Target, a Trm112 family protein from the TACK group of archaea: MKYRLINFLICPSCKAYPLELKAFRVEHFKNRVFKLKPCDLYCGYEEKYVKDIGEENLKCSECIKYEIIDGYLRCSKCGEWYPIVNGIVIMHIGDMRPKKVIKEFIEKYRDRIPSELIEKELARY

Starting binder, a nanobody of 115 residues: EVQLVESGGGLVQTGDSLRLSCAASGSIYDFSAMAWFRQAPGKQRELVARVRQPGPADYADFAKVRFTISRDTAKQTVYLQMSSLRPEDTAVYYCAVRDFGKWYWGQGTQVTVSS

This is the structural model for those sequences.
């Protein structure tokens, strides 16, 4: 997952924006070149709205060089969380959540995930 | 809650170096970032440098060459090595830590650079 993806995501449960990132593993691709339009609303790299940074002050050429491999997104409004596993964010809700994948992710990162999120997730099963 | 203890500020001359340090303690300890900000009299608080956990370090343009941020994750401590200090670097320097889009602030340490 790239930081810029956060510009396009709303909470699938409650529609709040933006989602908040906690990264556990990030990889660096120093040779990536930015060839896209800058984010138009929220800069996931700076964790600020673009209007508060100014488009000319965005660091998109550095932002594109990083890939979030493991971590999660969290909704500050409803408290729901969305694991990032091997570079892919799991945006499923309810019964569509992949239980085995999320359980394995919890076991790998148990000491990095707030216990309240672990308890809430495991109580679904 | 988080407690931040800053040290290393003081009065120095143009061209001198200083090393700021900040230790974080408390019930929140898995921060997404640790950072230094500064605020000169009559100015807004501005980012000096940030180190993400994990992820890239970020520097303000004025700091890219002269300042280095580093951290010791085991000690929950962040450092700012400042070199070639100038009078315009005079400010209160704030340690900060980030958890879920919120900054938690130290009380600040004064750095004064005389001509």
């Amino acid at each position: 997952m790239k930081y810029r993806l956060i510009n396009f995501l709303i909470c699938p449960s409650c529609k709040a924006y933006p989602l908040e990132l906690k990264a556990f593993r990030v990889e660096h691709f120093k040779n990536r070149v930015f060839k896209l339009k800058p984010c138009d609303l929220y800069c996931g790299y700076e964790e600020k709205y673009v209007k508060d940074i100014g488009e000319e002050n965005l660091k998109c050429s550095e932002c594109i060089k990083y890939e979030i491999i493991d971590g999660y997104l969290r909704c500050s409004k409803c408290g729901e969380w969305y694991p990032i596993v091997n570079g892919i964010v799991i945006m499923h809700i309810g019964d569509m959540r992949p239980k085995k994948v999320i359980k394995e992710f919890i076991e790998k990162y148990r000491d990095r995930i707030p216990s309240e999120l672990i308890e809430k997730e495991l109580a679904r099963y | 809650e988080v407690q931040l203890v800053e040290s290393g500020g003081g009065l120095v001359q143009t061209g001198d170096s200083l090393r700021l340090s900040c230790a974080a303690s408390g019930s929140i300890y898995d921060f997404s970032a640790m950072a230094w900000f500064r605020q000169a009299p009559g100015k807004q608080r501005e980012l000096v440098a940030r180190v993400r956990q994990p992820g890239p370090a970020d520097y303000a343009d004025f700091a890219k060459v002269r300042f280095t941020i580093s951290r010791d994750t085991a000690k929950q401590t962040v450092y700012l090595q400042m070199s070639s200090l100038r009078p315009e670097d005079t400010a209160v320097y704030y340690c900060a830590v980030r958890d879920f889009g919120k900054w938690y602030w130290g009380q600040g340490t004064q750095v004064t650079v005389s001509s």

The site combines the target's strand residues Glu20 to Phe24, Val26, Tyr66, Tyr72 and Arg74 with helical Tyr3 and Glu62 and loop residues Tyr45 to Glu47, Lys59, Asp111 and Arg112. Numbering is sequential along each chain, rather than by an antibody scheme. All structures and binding changes here come from computer predictions, not measurements.

## Round 1: position 101

Q: Would changing the binder's glycine 101 to tyrosine let it outcompete the running best, the starting design?

A: No, it is predicted to lose by a wide margin. Gly101, in CDR3, only grazes the target's Glu20, and the tyrosine variant cannot be placed reliably. There may be no room for a ring.

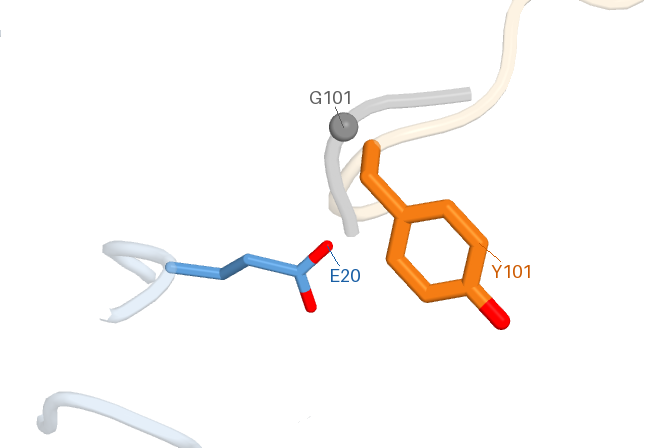
Glycine 101 to tyrosine near Glu20, with the old side chain gray, the new one orange and target residues blue. Dashes in these pictures mark polar contacts in a single prediction; only those that persist from model to model count as bonds in the text.

## Round 2: position 56

Q: Is proline 56 to leucine likely to strengthen binding?

A: No, it is predicted to weaken it. Pro56, in CDR2, rests against the target's Tyr45 and Tyr66, while the leucine variant has no dependable binding arrangement. Leucine is also nonpolar, so proline's compact shape or rigidity may be what matters.

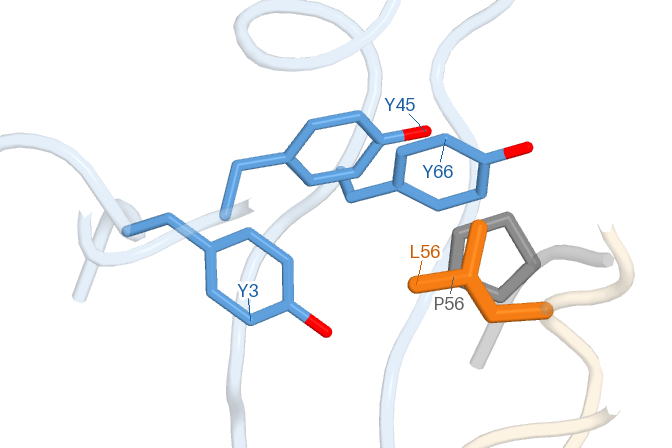
Proline 56 to leucine, with the target's Tyr3, Tyr45 and Tyr66.

## Round 3: position 101

Q: Is glycine 101 to aspartate an upgrade?

A: No, a large predicted downgrade. Glycine's light touch on the target's Glu20 gives way to an uncertain complex. Aspartate could repel that glutamate, but neutral tyrosine also loses, suggesting a need for glycine's small size or flexibility.

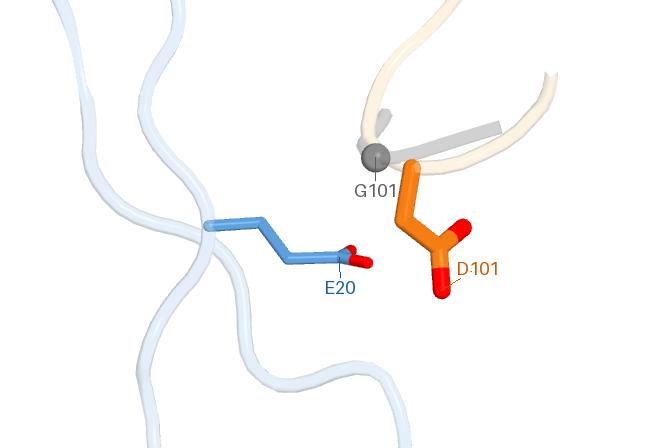
Glycine 101 to aspartate, near the target's Glu20.

## Round 4: position 52

Q: Is binding gained or reduced with arginine 52 to glycine?

A: Greatly reduced, in the model. Arg52, in CDR2, lies against the target's Tyr45 and hydrogen-bonds to its backbone. Glycine has no side chain for either job, which may explain why no convincing complex emerges.

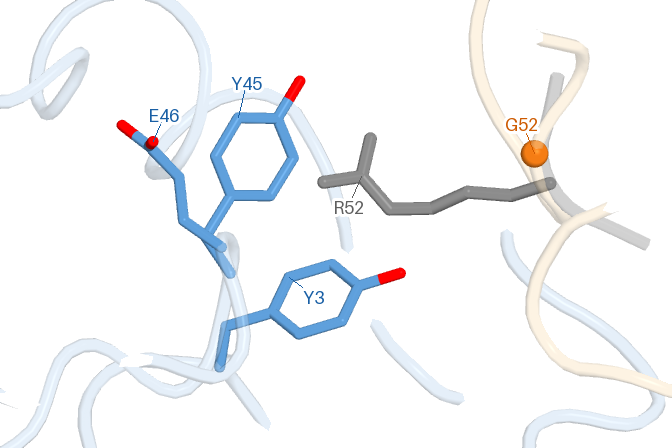
Arginine 52 to glycine, with the target's Tyr3, Tyr45 and Glu46.

## Round 5: position 99

Q: Would the aspartate 99 to asparagine variant outcompete the running best?

A: Plausibly not; they look evenly matched in the prediction. The salt bridge from this CDR3 position to the target's Lys22 becomes a hydrogen bond, so a neutral polar partner seems sufficient. A like-charge approach between framework Lys64 and the target's Lys59 also disappears. Asp99 stays.

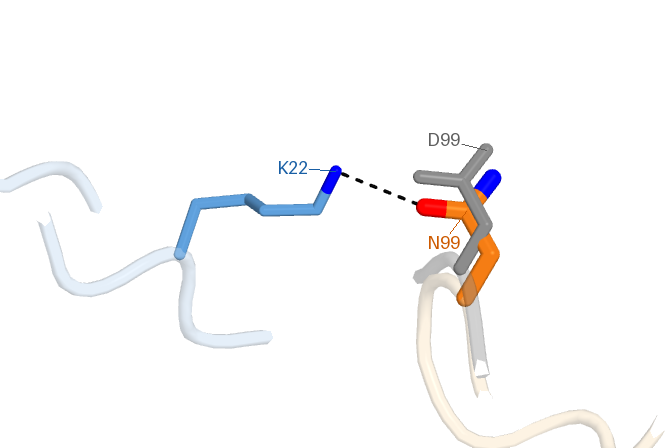
Aspartate 99 to asparagine, beside the target's Lys22.

## Round 6: position 55

Q: Is glycine 55 to tryptophan likely to strengthen binding?

A: No, it is predicted to weaken it sharply. Gly55, in CDR2, just brushes the target's Val26, and the variant's position is unresolved. Between two prolines, glycine may permit a turn that other residues would strain.

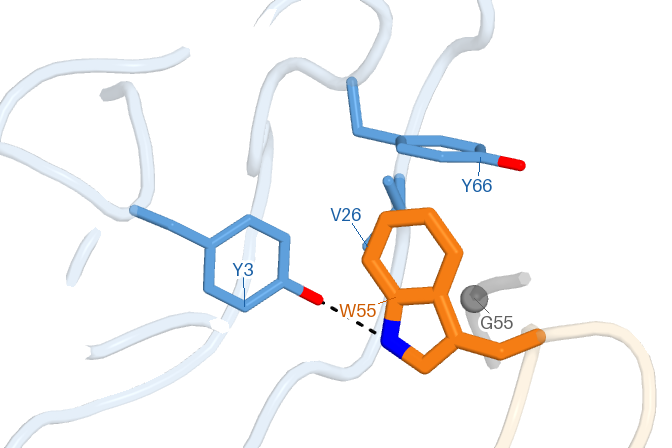
Glycine 55 to tryptophan, with the target's Tyr3, Val26 and Tyr66.

## Round 7: position 52

Q: Is arginine 52 to phenylalanine an upgrade?

A: No, a steep computed downgrade. A ring might in principle replace arginine's contact with the target's Tyr45, but it cannot donate a hydrogen bond and carries no charge. The variant finds no reliable fit, so bulk alone seems insufficient.

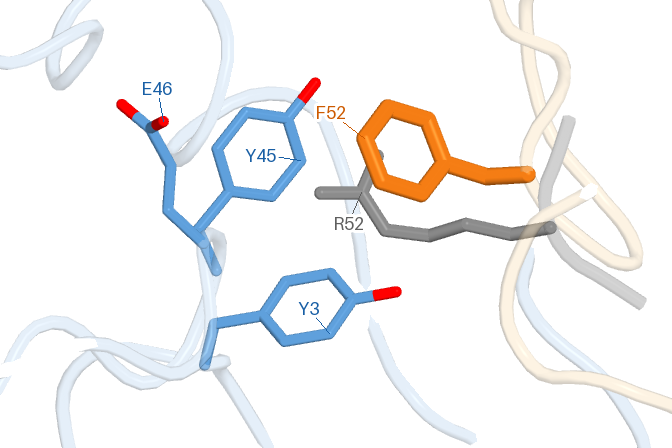
Arginine 52 to phenylalanine, with the target's Tyr3, Tyr45 and Glu46.

## Round 8: position 98

Q: Is binding gained or reduced with arginine 98 to histidine?

A: Neither; predicted binding is about unchanged. Arg98, in CDR3, leans on the target's Glu47 and forms a salt bridge with it. Histidine keeps the contact and offers a hydrogen bond instead, apparently a fair exchange. The binder's Lys64 again parts from the target's Lys59. Arg98 stays.

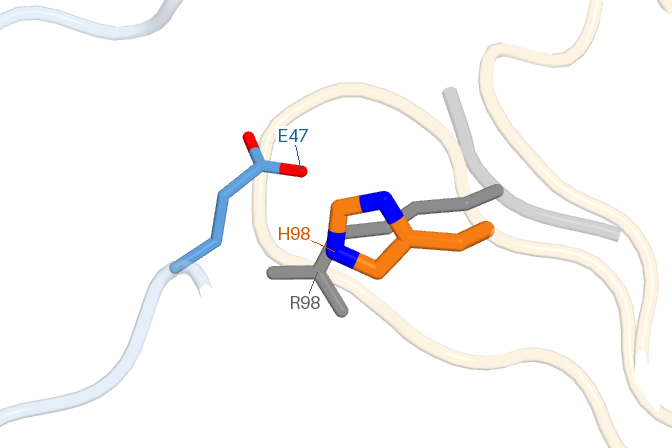
Arginine 98 to histidine, beside the target's Glu47.

## Round 9: position 98

Q: Would the arginine 98 to proline variant outcompete the running best?

A: No, it is expected to lose badly, and its placement is uncertain. Unlike arginine and histidine, proline offers the target's Glu47 no polar partner. It also constrains the backbone, which could distort CDR3.

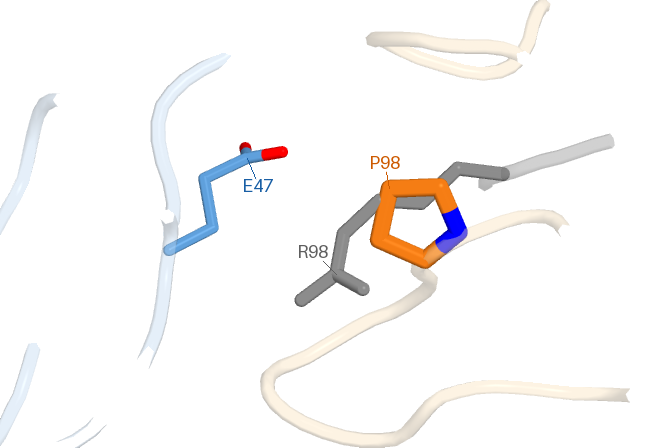
Arginine 98 to proline, beside the target's Glu47.

## Round 10: position 55

Q: Is glycine 55 to serine likely to strengthen binding?

A: No, the model has it weakening greatly. Even this small side chain near the target's Val26 leaves the complex poorly defined. Since serine and tryptophan both lose, glycine's backbone freedom may matter more than its slight contact.

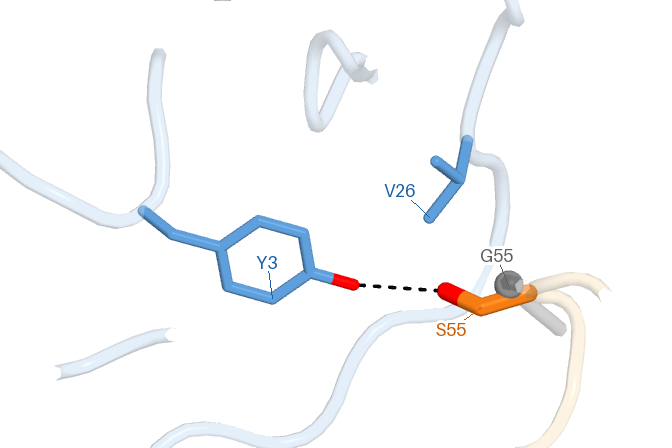
Glycine 55 to serine, with the target's Tyr3 and Val26.

## Round 11: position 100

Q: Is phenylalanine 100 to leucine an upgrade?

A: Yes, a predicted upgrade. Phe100, in CDR3, sits against the target's Glu20, Lys22, Tyr72 and Arg74, whereas leucine keeps only Tyr72. The contacts do not explain the gain, though a smaller nonpolar side chain may settle more easily among these long ones. Leu100 joins the running best.

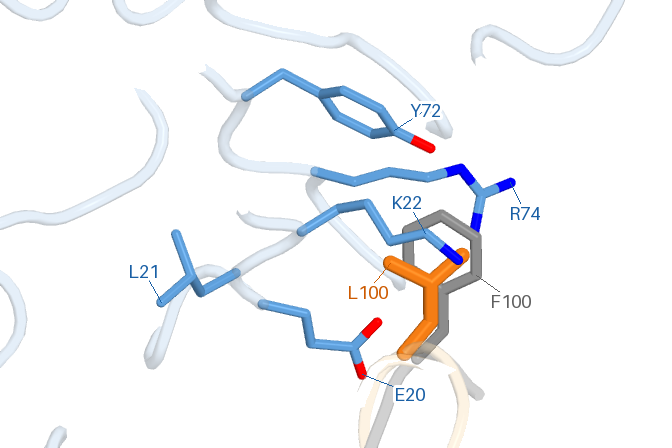
Phenylalanine 100 to leucine, with the target's Glu20, Leu21, Lys22, Tyr72 and Arg74.

## Round 12: position 52

Q: Is binding gained or reduced with arginine 52 to aspartate?

A: Heavily reduced, by the computation. Arginine's contact and hydrogen bond with the target's Tyr45 give way to an unreliable fit. Aspartate is probably too short, lacks a donor, and brings negative charge toward an acidic target loop.

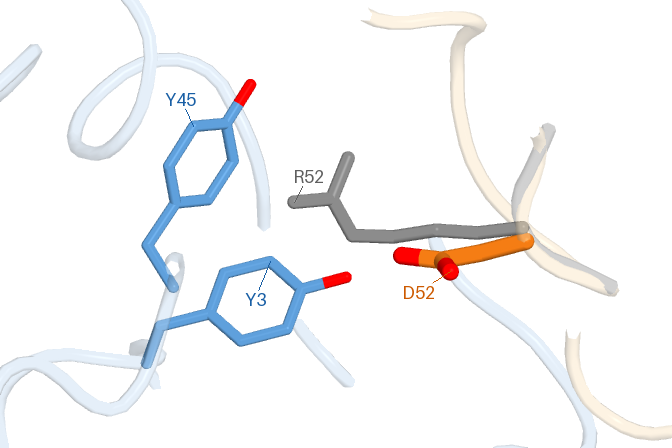
Arginine 52 to aspartate, laid onto the earlier design's pose, with the target's Tyr3 and Tyr45.

## Round 13: position 55

Q: Would the glycine 55 to aspartate variant outcompete the running best?

A: No, it is predicted to fall far behind. Gly55 now skims the target's Tyr3 as well as Val26, while the variant has no trustworthy placement. Aromatic, small polar and acidic replacements all lose, again pointing to a need for glycine itself.

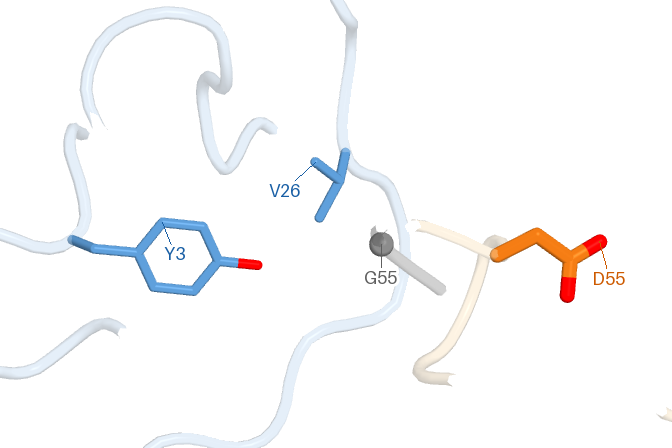
Glycine 55 to aspartate, laid onto the earlier design's pose, with the target's Tyr3 and Val26.

## Round 14: position 56

Q: Is proline 56 to arginine likely to strengthen binding?

A: No, it is expected to weaken it severely. Arginine can interact well with aromatic rings, yet replacing proline against the target's Tyr45 and Tyr66 yields no settled complex. As with leucine, a longer, more flexible residue may fail to hold CDR2 in shape.

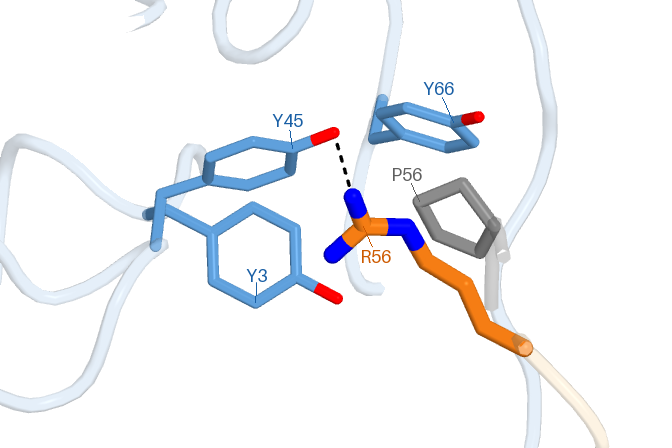
Proline 56 to arginine, with the target's Tyr3, Tyr45 and Tyr66.

## Round 15: position 99

Q: Is aspartate 99 to leucine an upgrade?

A: No, a major modelled downgrade, with no clear binding arrangement. Leucine can form neither aspartate's salt bridge nor asparagine's hydrogen bond to the target's Lys22. That lysine appears to need a polar partner.

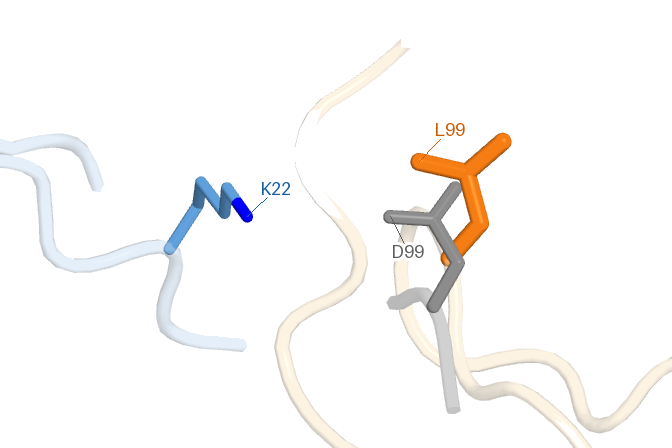
Aspartate 99 to leucine, beside the target's Lys22.

## Round 16: position 52

Q: Is binding gained or reduced with arginine 52 to lysine?

A: Gained, in the prediction. Lysine still lies against the target's Tyr45 and hydrogen-bonds to its backbone. Like arginine, and unlike glycine, phenylalanine or aspartate, it is long and positive, which seems to suit this acidic loop.

The binder also shifts. Its Tyr29 meets the target's Arg112, and its Ser32 hydrogen-bonds to Glu47. Its Pro54 leaves the target's Ala23 and Phe24 and reaches Tyr66, while its Asp30 loses a backbone hydrogen bond to Lys22. The gain may come from this repositioning. Lys52 is carried forward alongside Leu100.

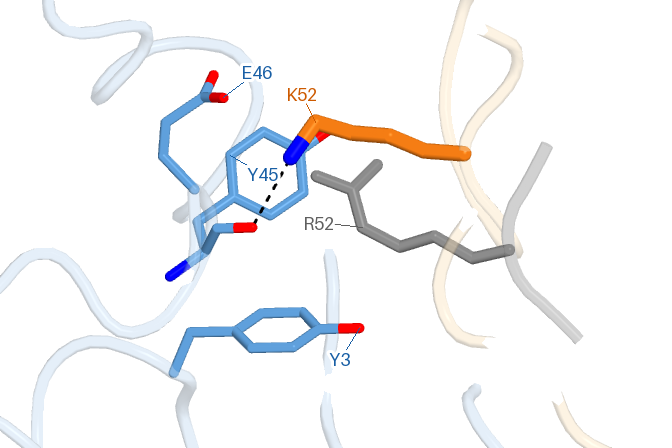
Arginine 52 to lysine, with the target's Tyr3, Tyr45 and Glu46.

## Round 17: position 101

Q: Would glycine 101 to aspartate, made in this shifted design, outcompete the running best?

A: No, it is again predicted to lose heavily. Gly101 now grazes the target's Glu47, another acid, and the variant cannot be positioned with confidence. The shift apparently makes a side chain here no more welcome.

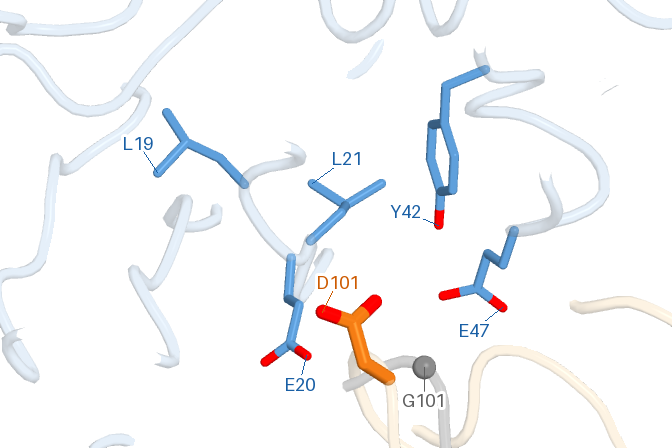
Glycine 101 to aspartate, laid onto the earlier design's pose, with the target's Leu19, Glu20, Leu21, Tyr42 and Glu47.

## Round 18: position 54

Q: Is proline 54 to valine likely to strengthen binding?

A: Yes, and the predicted gain is large. Pro54, in CDR2, touches the target's Val26 and Tyr66; valine keeps both and adds Tyr3. Its branched, nonpolar side chain plausibly fills this hydrophobic patch better, and removing proline may relax the loop.

Elsewhere, new hydrogen bonds involving backbone atoms link the binder's Tyr29, Arg50 and Gln53 to the target's Lys22, Glu46 and Ala23, respectively. The binder's Lys52 loses its hydrogen bond to the target's Tyr45, Tyr29 leaves Arg112, and Asp99 fits less closely against Lys22. Val54 enters the running best.

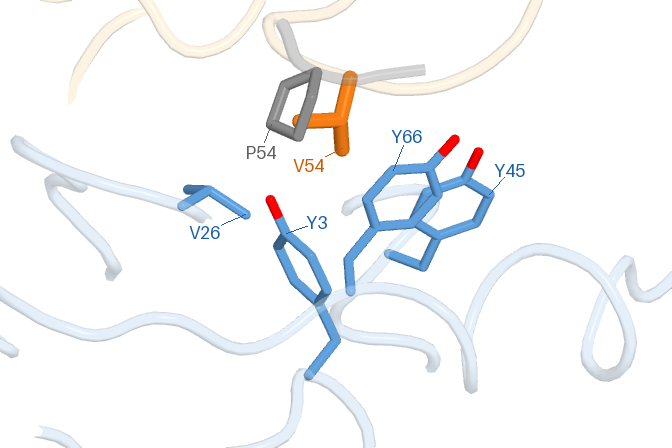
Proline 54 to valine, with the target's Tyr3, Val26, Tyr45 and Tyr66.

## Round 19: position 50

Q: Is arginine 50 to lysine an upgrade?

A: No, more of a sidegrade in the model. At this CDR2 position, lysine keeps the salt bridge to the target's Glu46 but loses the hydrogen bond to its backbone. The binder's Lys52 gains its own salt bridge to Glu46, perhaps compensating. Arg50 stays.

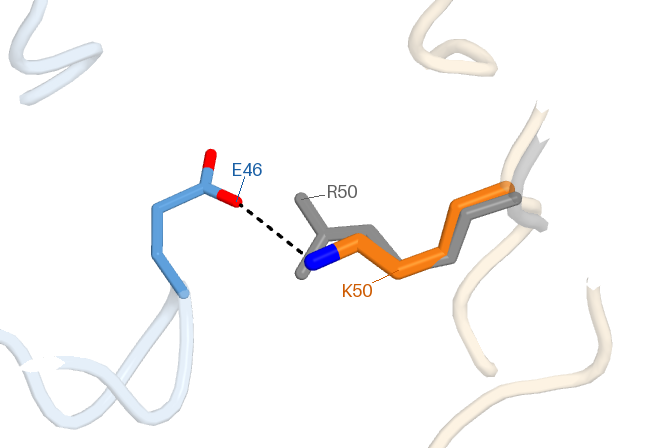
Arginine 50 to lysine, beside the target's Glu46.

## What this target wants

The best design overall: EVQLVESGGGLVQTGDSLRLSCAASGSIYDFSAMAWFRQAPGKQRELVARVKQVGPADYADFAKVRFTISRDTAKQTVYLQMSSLRPEDTAVYYCAVRDLGKWYWGQGTQVTVSS

It carries three substitutions: phenylalanine 100 to leucine, arginine 52 to lysine and proline 54 to valine. Its interface is confidently modelled, and its predicted binding is far better than the starting design's.

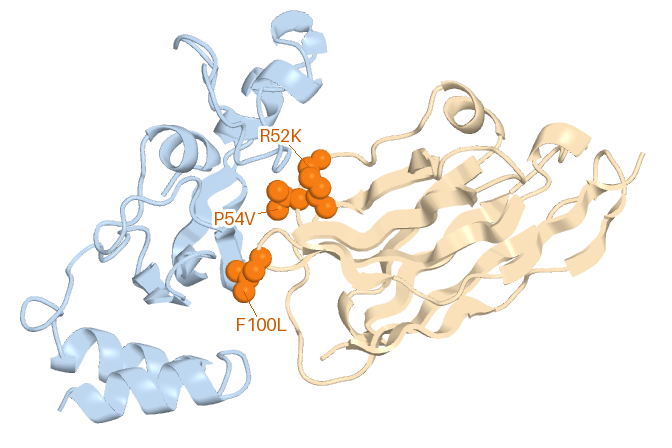
The whole final complex, target pale blue and binder pale orange, with side chains that differ from the start as orange spheres.

The predictions favor modest nonpolar side chains at two binder positions: Val54 against the target's Tyr3, Val26 and Tyr66, and Leu100, which in the final complex touches Glu20, Lys22, Tyr72 and Arg74.

Facing the target's Tyr45 to Glu47 loop, they favor lysine at 52, arginine or lysine at 50, and arginine or histidine at 98. The target's Lys22 is best served by aspartate or asparagine at 99. The binder's Asp30 adds a salt bridge to the target's Arg112, though no round tests it.

The predictions also favor keeping the binder's Pro56, finally against the target's Glu62, and its Gly55 and Gly101, which end up in backbone hydrogen bonds with Tyr66 and Glu20. They argue against adding side chains at those glycines, against leucine or arginine at 56, and against removing the positive charge at 52 or the polar groups at 98 and 99.